# Side-chain swaps in a nanobody directed at a bacterial ferredoxin

The target, a bacterial ferredoxin, has the sequence: MARGQNEFTTDPKSKVKIKVINELCISAGTCIIKAPGTFDLDEAGIAYVKDGTWDDALDIIEAAKSCPTTAIIIEDMNGNQIWPAKKE

The starting nanobody, numbered sequentially rather than by an antibody scheme, is: QVQLQESGGGLVQAGGSLRLSCAASGTTVSDNPTGWYRQAPGKEREFVAAINEVGSTEYADSVKGRFTISRDNAKNTVYLQMNSLKPEDTAVYYCAVIDWLTTYYDYRKYWGQGTQVTVSS

Computed backbone of the complex, before any changes:
Amino acid sequence: MARGQNEFTTDPKSKVKIKVINELCISAGTCIIKAPGTFDLDEAGIAYVKDGTWDDALDIIEAAKSCPTTAIIIEDMNGNQIWPAKKE
Amino acid sequence: QVQLQESGGGLVQAGGSLRLSCAASGTTVSDNPTGWYRQAPGKEREFVAAINEVGSTEYADSVKGRFTISRDNAKNTVYLQMNSLKPEDTAVYYCAVIDWLTTYYDYRKYWGQGTQVTVSS
Repeated sequence: MARGQNEFTTDPKSKVKIKVINELCISAGTCIIKAPGTFDLDEAGIAYVKDGTWDDALDIIEAAKSCPTTAIIIEDMNGNQIWPAKKE
Repeated sequence: QVQLQESGGGLVQAGGSLRLSCAASGTTVSDNPTGWYRQAPGKEREFVAAINEVGSTEYADSVKGRFTISRDNAKNTVYLQMNSLKPEDTAVYYCAVIDWLTTYYDYRKYWGQGTQVTVSS
């Protein structure tokens, strides 16, 4: 499994945690367009998180929002869910 | 109980149009990602279109420019407008929802029973 797939990964600069839910990913590539320093597709077309310096947190969150199946989950460093929005 | 009821399938000539509907109950289409998938005989089920909680959409390459996903939150219904239909679009079309119960840790995927679309040449 590539970085961030079905498990959280972090970056000190961006201060967010990213998890890709592999079974929900449809290989749309919208996250790469929105945050090309953070996301890429593996050989199977599933999104993963790149090594090195990520995009800014706002761009990462917008990339997650662009996924039509909501396959990318974002938390803050304290584990609070940023995206998708929590239900009451 | 979450239930998805597809309708609007049928027989149509190539170049024609159909609009599929997916009426949801037990879940809210405005709060959960919803999509359309299809399965032709002898093939695996494939993604067609999806729309998420903030209205972001995407389509399979084979249908881009011809199909449009939309929703009516008041009717709790998701639509697939299919234009310029081709014989290779012939399949059973399924509606699916990713129902977030509380957080991303706790979700369920629900499927409708499917509606047949047949495109004749």

All structures and effects on binding described here are computed, and none has been tested experimentally.

## Round 1: E58D, T103S and R108H

Modeling suggests that with E58D, T103S and R108H the binder retains its affinity. In CDR2, Asp58 lies against the target's Ala28 and Pro68, as Glu58 does. Binder position 103 only grazes the target, and 108 makes no lasting contact, so little changes at the interface. The starting design is kept.

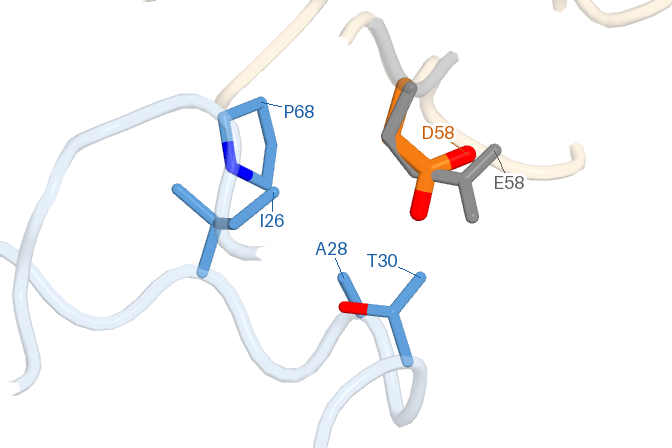
E58D near the target's Ile26, Ala28, Thr30 and Pro68, with the old side chain gray, the new one orange and target residues blue. Each close-up shows one of several predicted models, with close polar atoms joined by dashes; the text follows the consensus of the predictions, so the two can differ.

## Round 2: D31L and E58K

After D31L and E58K, predicted binding is reduced, and both swaps are dropped. The binder's Asp31, in CDR1, brushes the target's Lys87, while Glu58 meets Ala28 and Pro68. The variant cannot be placed reliably, so neither the lost acid nor the reversed charge can be singled out.

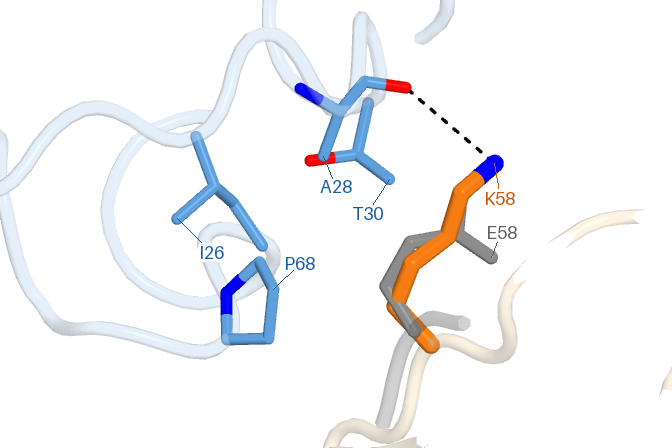
E58K beside the target's Ala28 and Pro68.

## Round 3: N52M

The N52M variant is predicted to perform far worse than the best design so far and is discarded. In CDR2, Asn52 hydrogen-bonds to the backbone of the target's Lys65 and Cys67 and rests on Pro68. Methionine has no amide to make those bonds, which may explain why no dependable complex emerges.

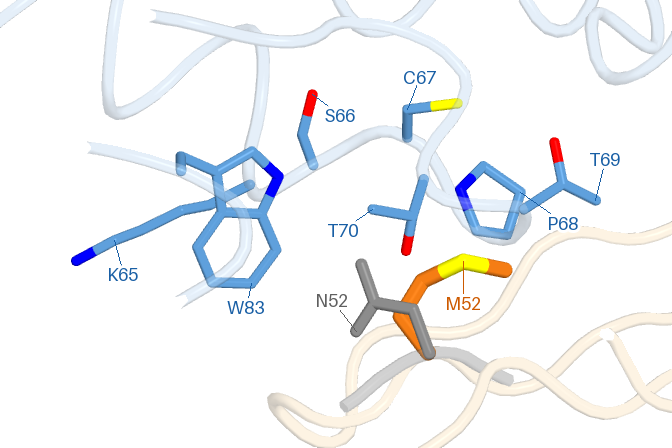
N52M, laid onto the earlier design's pose, near the target's Lys65, Cys67 and Pro68.

## Round 4: E53Q

In short, E53Q is expected to leave binding unchanged, and it is not adopted here. Gln53, in CDR2, preserves the glutamate's hydrogen bond to the target's Thr70 and also reaches Trp83, while the binder's Val54 loses touch with Lys65. The bond to Thr70 apparently needs no charge.

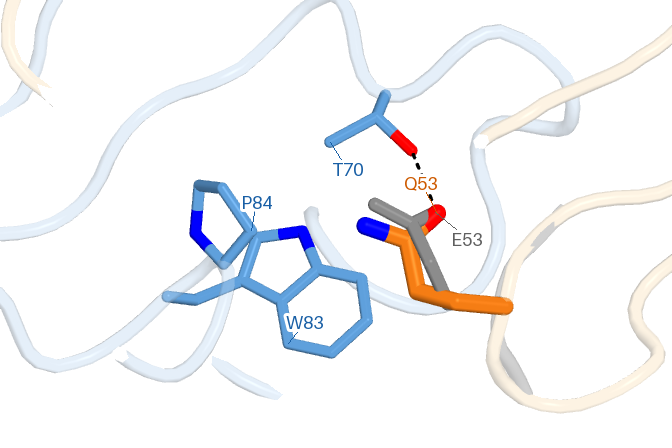
E53Q with the target's Thr70 and Trp83.

## Round 5: A50R and V54G

With A50R and V54G, the binder is expected to be far looser, and neither swap is kept. In CDR2, Ala50 sits against the target's Pro68, and Val54 against Lys65 and Trp83. Arginine may crowd the proline, and glycine gives up a nonpolar side chain, but the modeled complex is too uncertain to confirm either explanation.

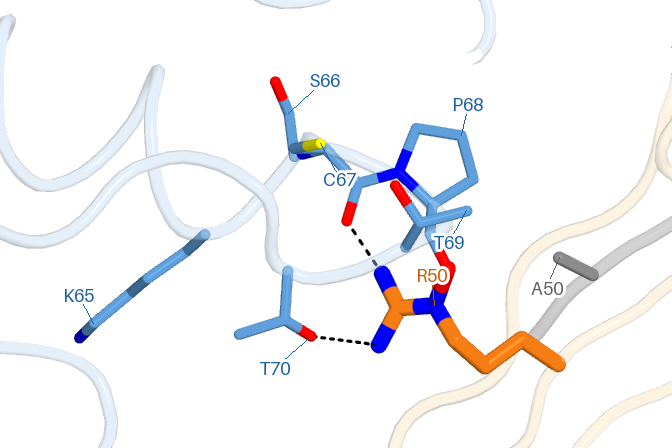
A50R near the target's Cys67, Pro68 and Thr69.

## Round 6: A50H, W100F and Y105D

Modeling suggests that with A50H, W100F and Y105D the binder gains affinity. Where Ala50 merely touches the target's Pro68, His50 also hydrogen-bonds to its backbone and reaches Thr69. In CDR3, Phe100 trades tryptophan's packing against the target's Ile21, Pro84 and Lys87 for Leu24, keeping the Thr70 contact and the backbone hydrogen bond to Lys87. Asp105 replaces tyrosine's hydrogen bond to the target's Glu75 with a salt bridge to Lys19, on a strand. Any of these could contribute, and all three enter the best design so far.

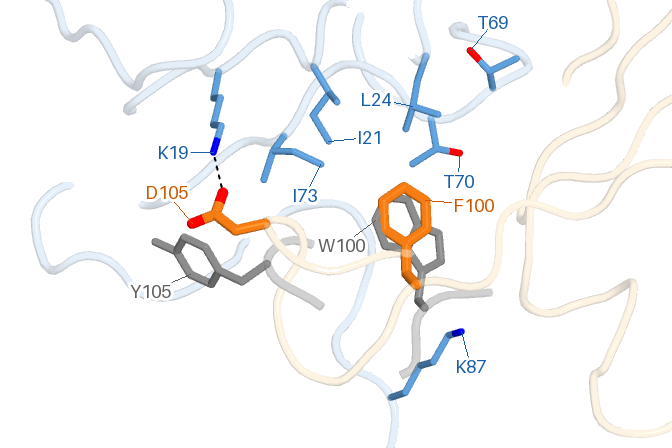
W100F and Y105D with the target's Lys19, Leu24, Thr70 and Lys87.

## Round 7: S56M and Y104I

After S56M and Y104I, predicted binding is essentially unchanged, and neither is retained. Met56, in CDR2, still touches the target's Ser66 but loses serine's hydrogen bond to the Lys65 backbone. Ile104, in CDR3, keeps tyrosine's contacts with the target's Ile73 and Gln81 but not Pro84. The losses seem tolerable, or are offset as the binder's Asp31 settles against Lys87.

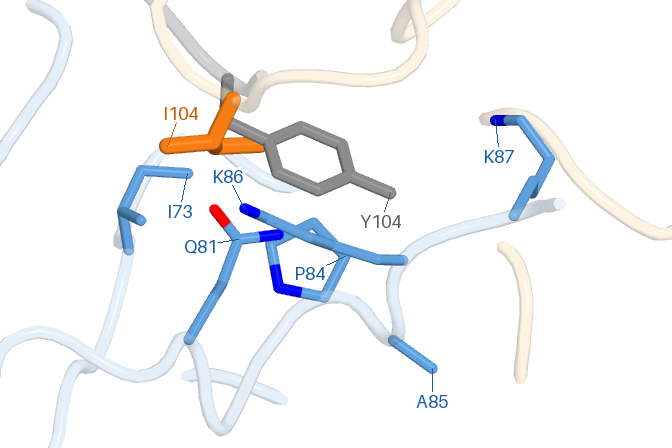
Y104I near the target's Ile73, Gln81 and Pro84.

## Round 8: N32I, S56P and F100M

The variant with N32I, S56P and F100M is predicted to perform worse than the best design so far and is set aside. Isoleucine cannot reproduce the hydrogen bond from CDR1's Asn32 to the target's Lys87, proline constrains CDR2, and methionine removes the ring lying against the target's Leu24 and Thr70. Without a trustworthy pose, the cause remains open.

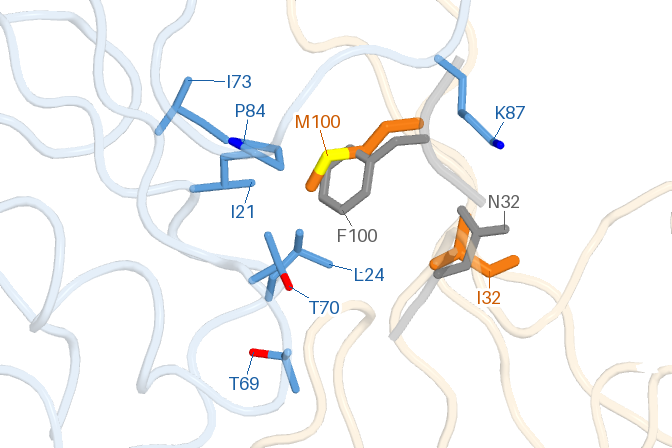
F100M and N32I near the target's Leu24, Thr70 and Lys87.

## Round 9: E58D

Taken alone, E58D makes no difference to predicted binding, so Glu58 stays. Both acids contact the target's Ala28 and Pro68, which offer no charged partner. The length of the acid seems to matter little here.

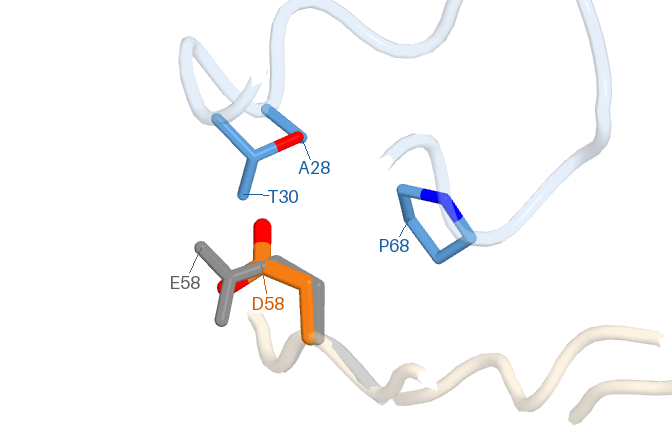
E58D beside the target's Ala28, Thr30 and Pro68.

## Round 10: N32G and V54Y

With N32G and V54Y, the binder is expected to be looser, and both are rejected. Glycine removes the amide that bonds to the target's Lys87, while tyrosine brings a bulky ring to valine's place against Lys65 and Trp83. Either could be responsible, and the pose is too uncertain to say which.

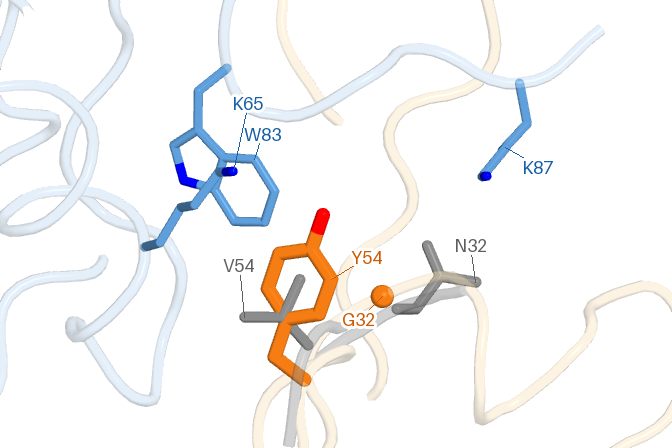
V54Y and N32G near the target's Lys65, Trp83 and Lys87.

## Round 11: N52L

Modeling suggests that with N52L the binder loses much of its affinity, so Asn52 remains. Leucine is close to asparagine in size and shape but cannot hydrogen-bond through its side chain to the target's Lys65 and Cys67. The lack of a convincing complex suggests that filling the space is not enough.

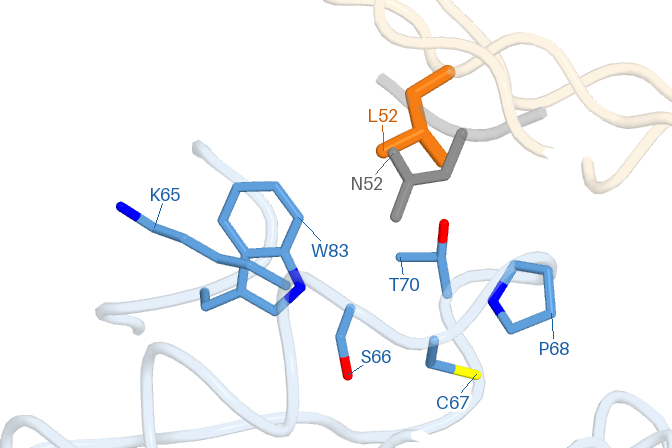
N52L near the target's Lys65, Cys67 and Pro68.

## Round 12: N52Y

After N52Y, predicted binding is greatly reduced, and the swap is discarded. Tyrosine can donate a hydrogen bond, but its hydroxyl lies at the far end of a large ring, probably out of position for the target backbone that Asn52 engages. Again no reliable pose is found.

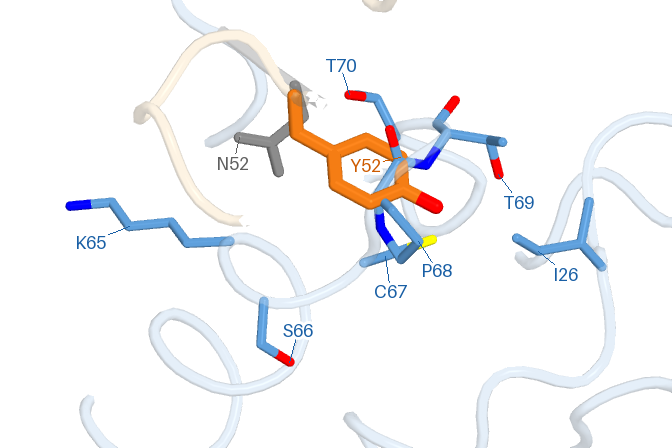
N52Y, laid onto the earlier design's pose, near the target's Lys65, Cys67 and Pro68.

## Round 13: E58Y and L101T

The variant with E58Y and L101T is predicted to perform far better than the best design so far and takes its place. Tyr58 meets the same target residues as glutamate, Ala28 and Pro68, but a flat aromatic ring plausibly suits these nonpolar loop residues better than a carboxylate. In CDR3, Thr101 grazes the target's Lys87, whereas Leu101 has no lasting contact, and the binder's Asp99 loses its salt bridge to that lysine. Tyrosine offers the readier explanation, although the two swaps are not separated.

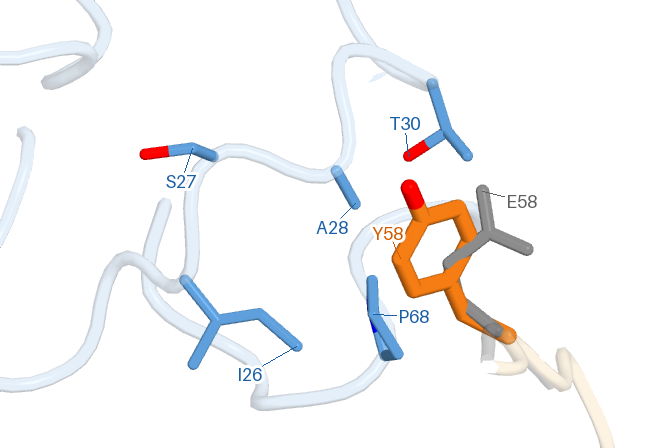
E58Y beside the target's Ile26, Ala28 and Pro68.

## Round 14: Y58L and T102D

In brief, Y58L and T102D are expected to make binding much worse, and both are dropped. Leu58 keeps the target's Ala28 and Pro68 and adds Ile26. In CDR3, Thr102 skims the target's Gln81 and Lys86 to Glu88, but Asp102 brushes only Lys86. Salt bridges also form from the binder's Asp99 to Lys87 and from its Lys109 to Glu23. These contacts do not explain the decline, which may reflect the missing ring or the added charge.

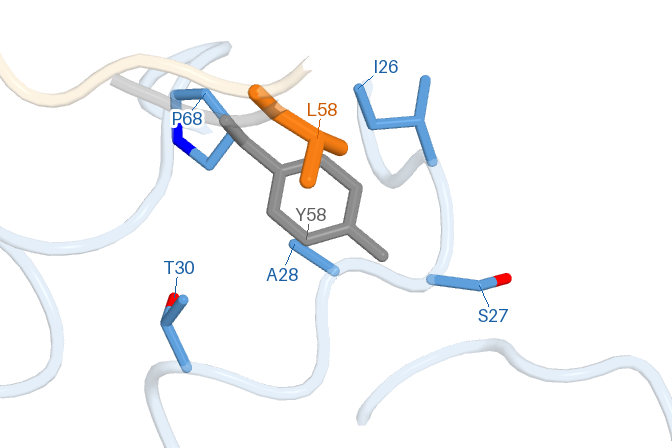
Y58L beside the target's Ile26, Ala28 and Pro68.

## Round 15: N52D, Y58F and Y104L

With N52D, Y58F and Y104L, the binder is expected to be far looser, and none is kept. Asp52 retains asparagine's shape but cannot donate hydrogen bonds to the target's backbone carbonyls. Phe58 lacks a hydroxyl, as does Leu104, where tyrosine bonds to the target's Glu75. Earlier rounds make position 52 the main suspect, though the variant yields no credible pose and isolates nothing.

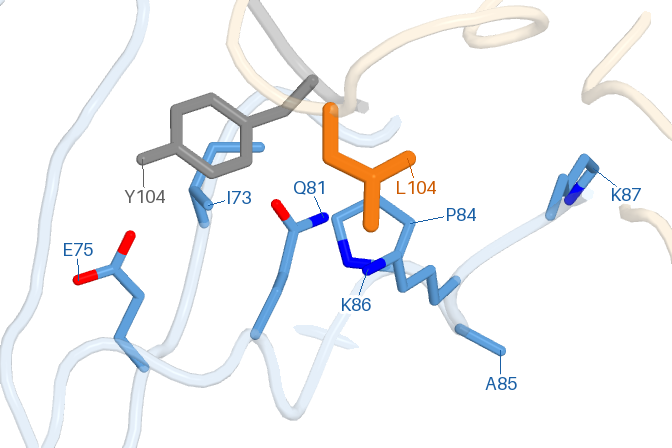
Y104L near the target's Ile73, Glu75 and Gln81.

## Round 16: F100W

Modeling suggests that with F100W the binder loses affinity, so Phe100 stays. Tryptophan keeps the target's Leu24 and the backbone bond to Lys87, and spreads onto Ile21, Ile73 and Lys87. However, it leaves Thr70, and the binder's Tyr104 no longer lies against Glu75. The smaller ring appears to fit better despite touching less, which hints that W100F helps in round 6.

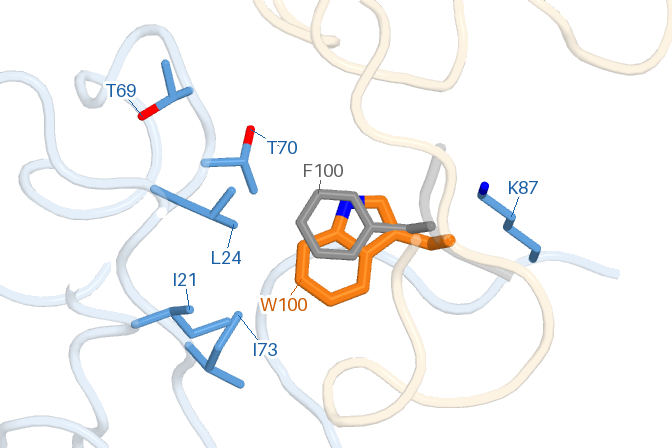
F100W among the target's Ile21, Leu24, Thr70, Ile73 and Lys87.

## Round 17: N52G

After N52G, predicted binding falls sharply, and the swap is rejected. Gly52 only skims the target's Cys67 and Pro68, and asparagine's hydrogen bonds vanish. Nearby, the binder's His50 no longer rests on Pro68, and its Glu53 abandons Thr70 for a salt bridge with Lys87. Since glycine adds no bulk, crowding alone cannot explain the losses at position 52. The amide seems to hold CDR2 in register against the target.

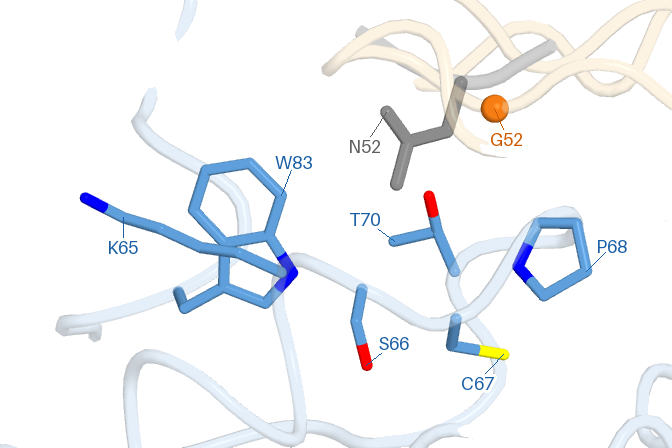
N52G near the target's Lys65, Cys67, Pro68 and Thr70.

## Round 18: Y58D and Y104S

The variant with Y58D and Y104S is predicted to perform worse than the best design so far and is not retained. Asp58 still meets the target's Ala28 and Pro68, but without a ring. Tyr104 spans the target's Phe8, Lys19, Ile73, Glu75 and Gln81, whereas Ser104 keeps only Ile73 and a backbone hydrogen bond to Gln81. Reduced coverage at either site could be the cause.

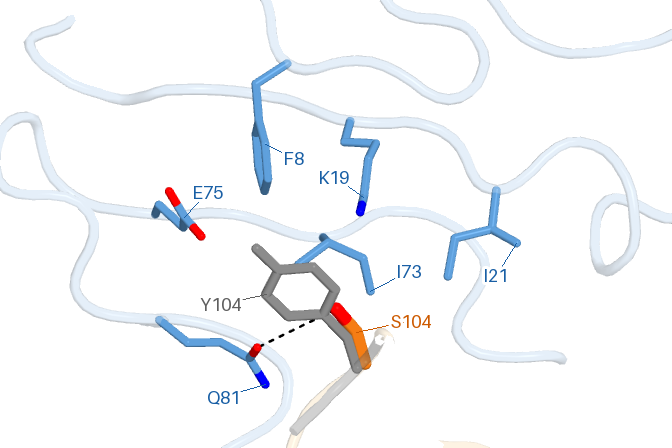
Y104S near the target's Phe8, Lys19, Ile73, Glu75 and Gln81.

## Round 19: E53Q

This time E53Q is predicted to improve binding, and it is adopted. Like Glu53, Gln53 hydrogen-bonds to the target's Thr70 and lies against Trp83, while the binder's Tyr104 eases away from packing with Glu75. A neutral amide may be cheaper to bury than a carboxylate, but the contacts do not show why the benefit is absent in round 4.

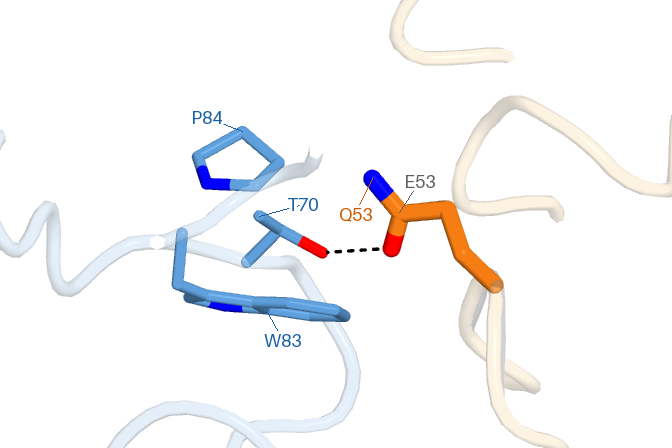
E53Q with the target's Thr70, Trp83 and Pro84.

## The resulting design

The best design overall carries A50H, E53Q, E58Y, W100F, L101T and Y105D. It is predicted to bind far better than the starting nanobody, with a confidently modeled interface.

Its sequence is: QVQLQESGGGLVQAGGSLRLSCAASGTTVSDNPTGWYRQAPGKEREFVAHINQVGSTYYADSVKGRFTISRDNAKNTVYLQMNSLKPEDTAVYYCAVIDFTTTYDDYRKYWGQGTQVTVSS

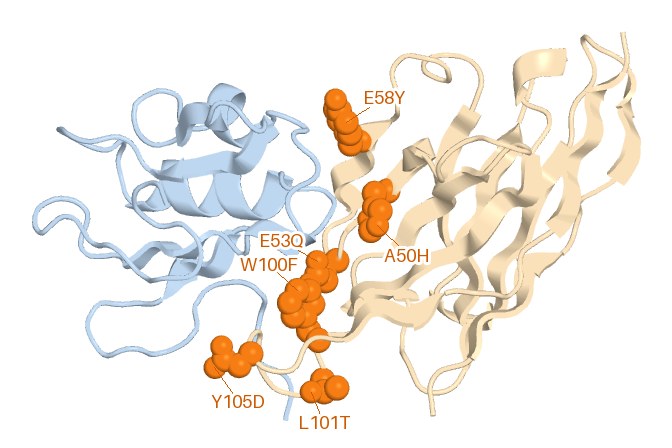
The final complex, with the target pale blue, the binder pale orange and side chains that differ from the start as orange spheres.

## What the target asks of a binder

The predictions favor a CDR2 fitted closely to the target's stretch from Lys65 to Thr70. Binder position 52 needs asparagine, whose amide bonds to the target backbone. Around it, the favored residues are histidine at 50, which bonds to the Pro68 backbone, glutamine at 53 beside Thr70 and Trp83, and tyrosine at 58 over Ala28 and Pro68. The histidine and tyrosine are supported only in combination with other swaps.

In CDR3, the models prefer phenylalanine to tryptophan at 100, against the target's Leu24 and Thr70. They are also consistent with threonine at 101, an acid at 105 facing Lys19, and a sizeable side chain at 104 over Ile73. The binder's Phe47 on the target's Ile26, and its Tyr107 on Ile21, Glu23 and Leu24, contribute contacts but remain untested.

Above all, the predictions argue against replacing the binder's Asn52. More tentatively, they discourage removing its Asn32, Val54 or the ring at 58, and they give no reason to assume that extra contacts or salt bridges will tighten predicted binding.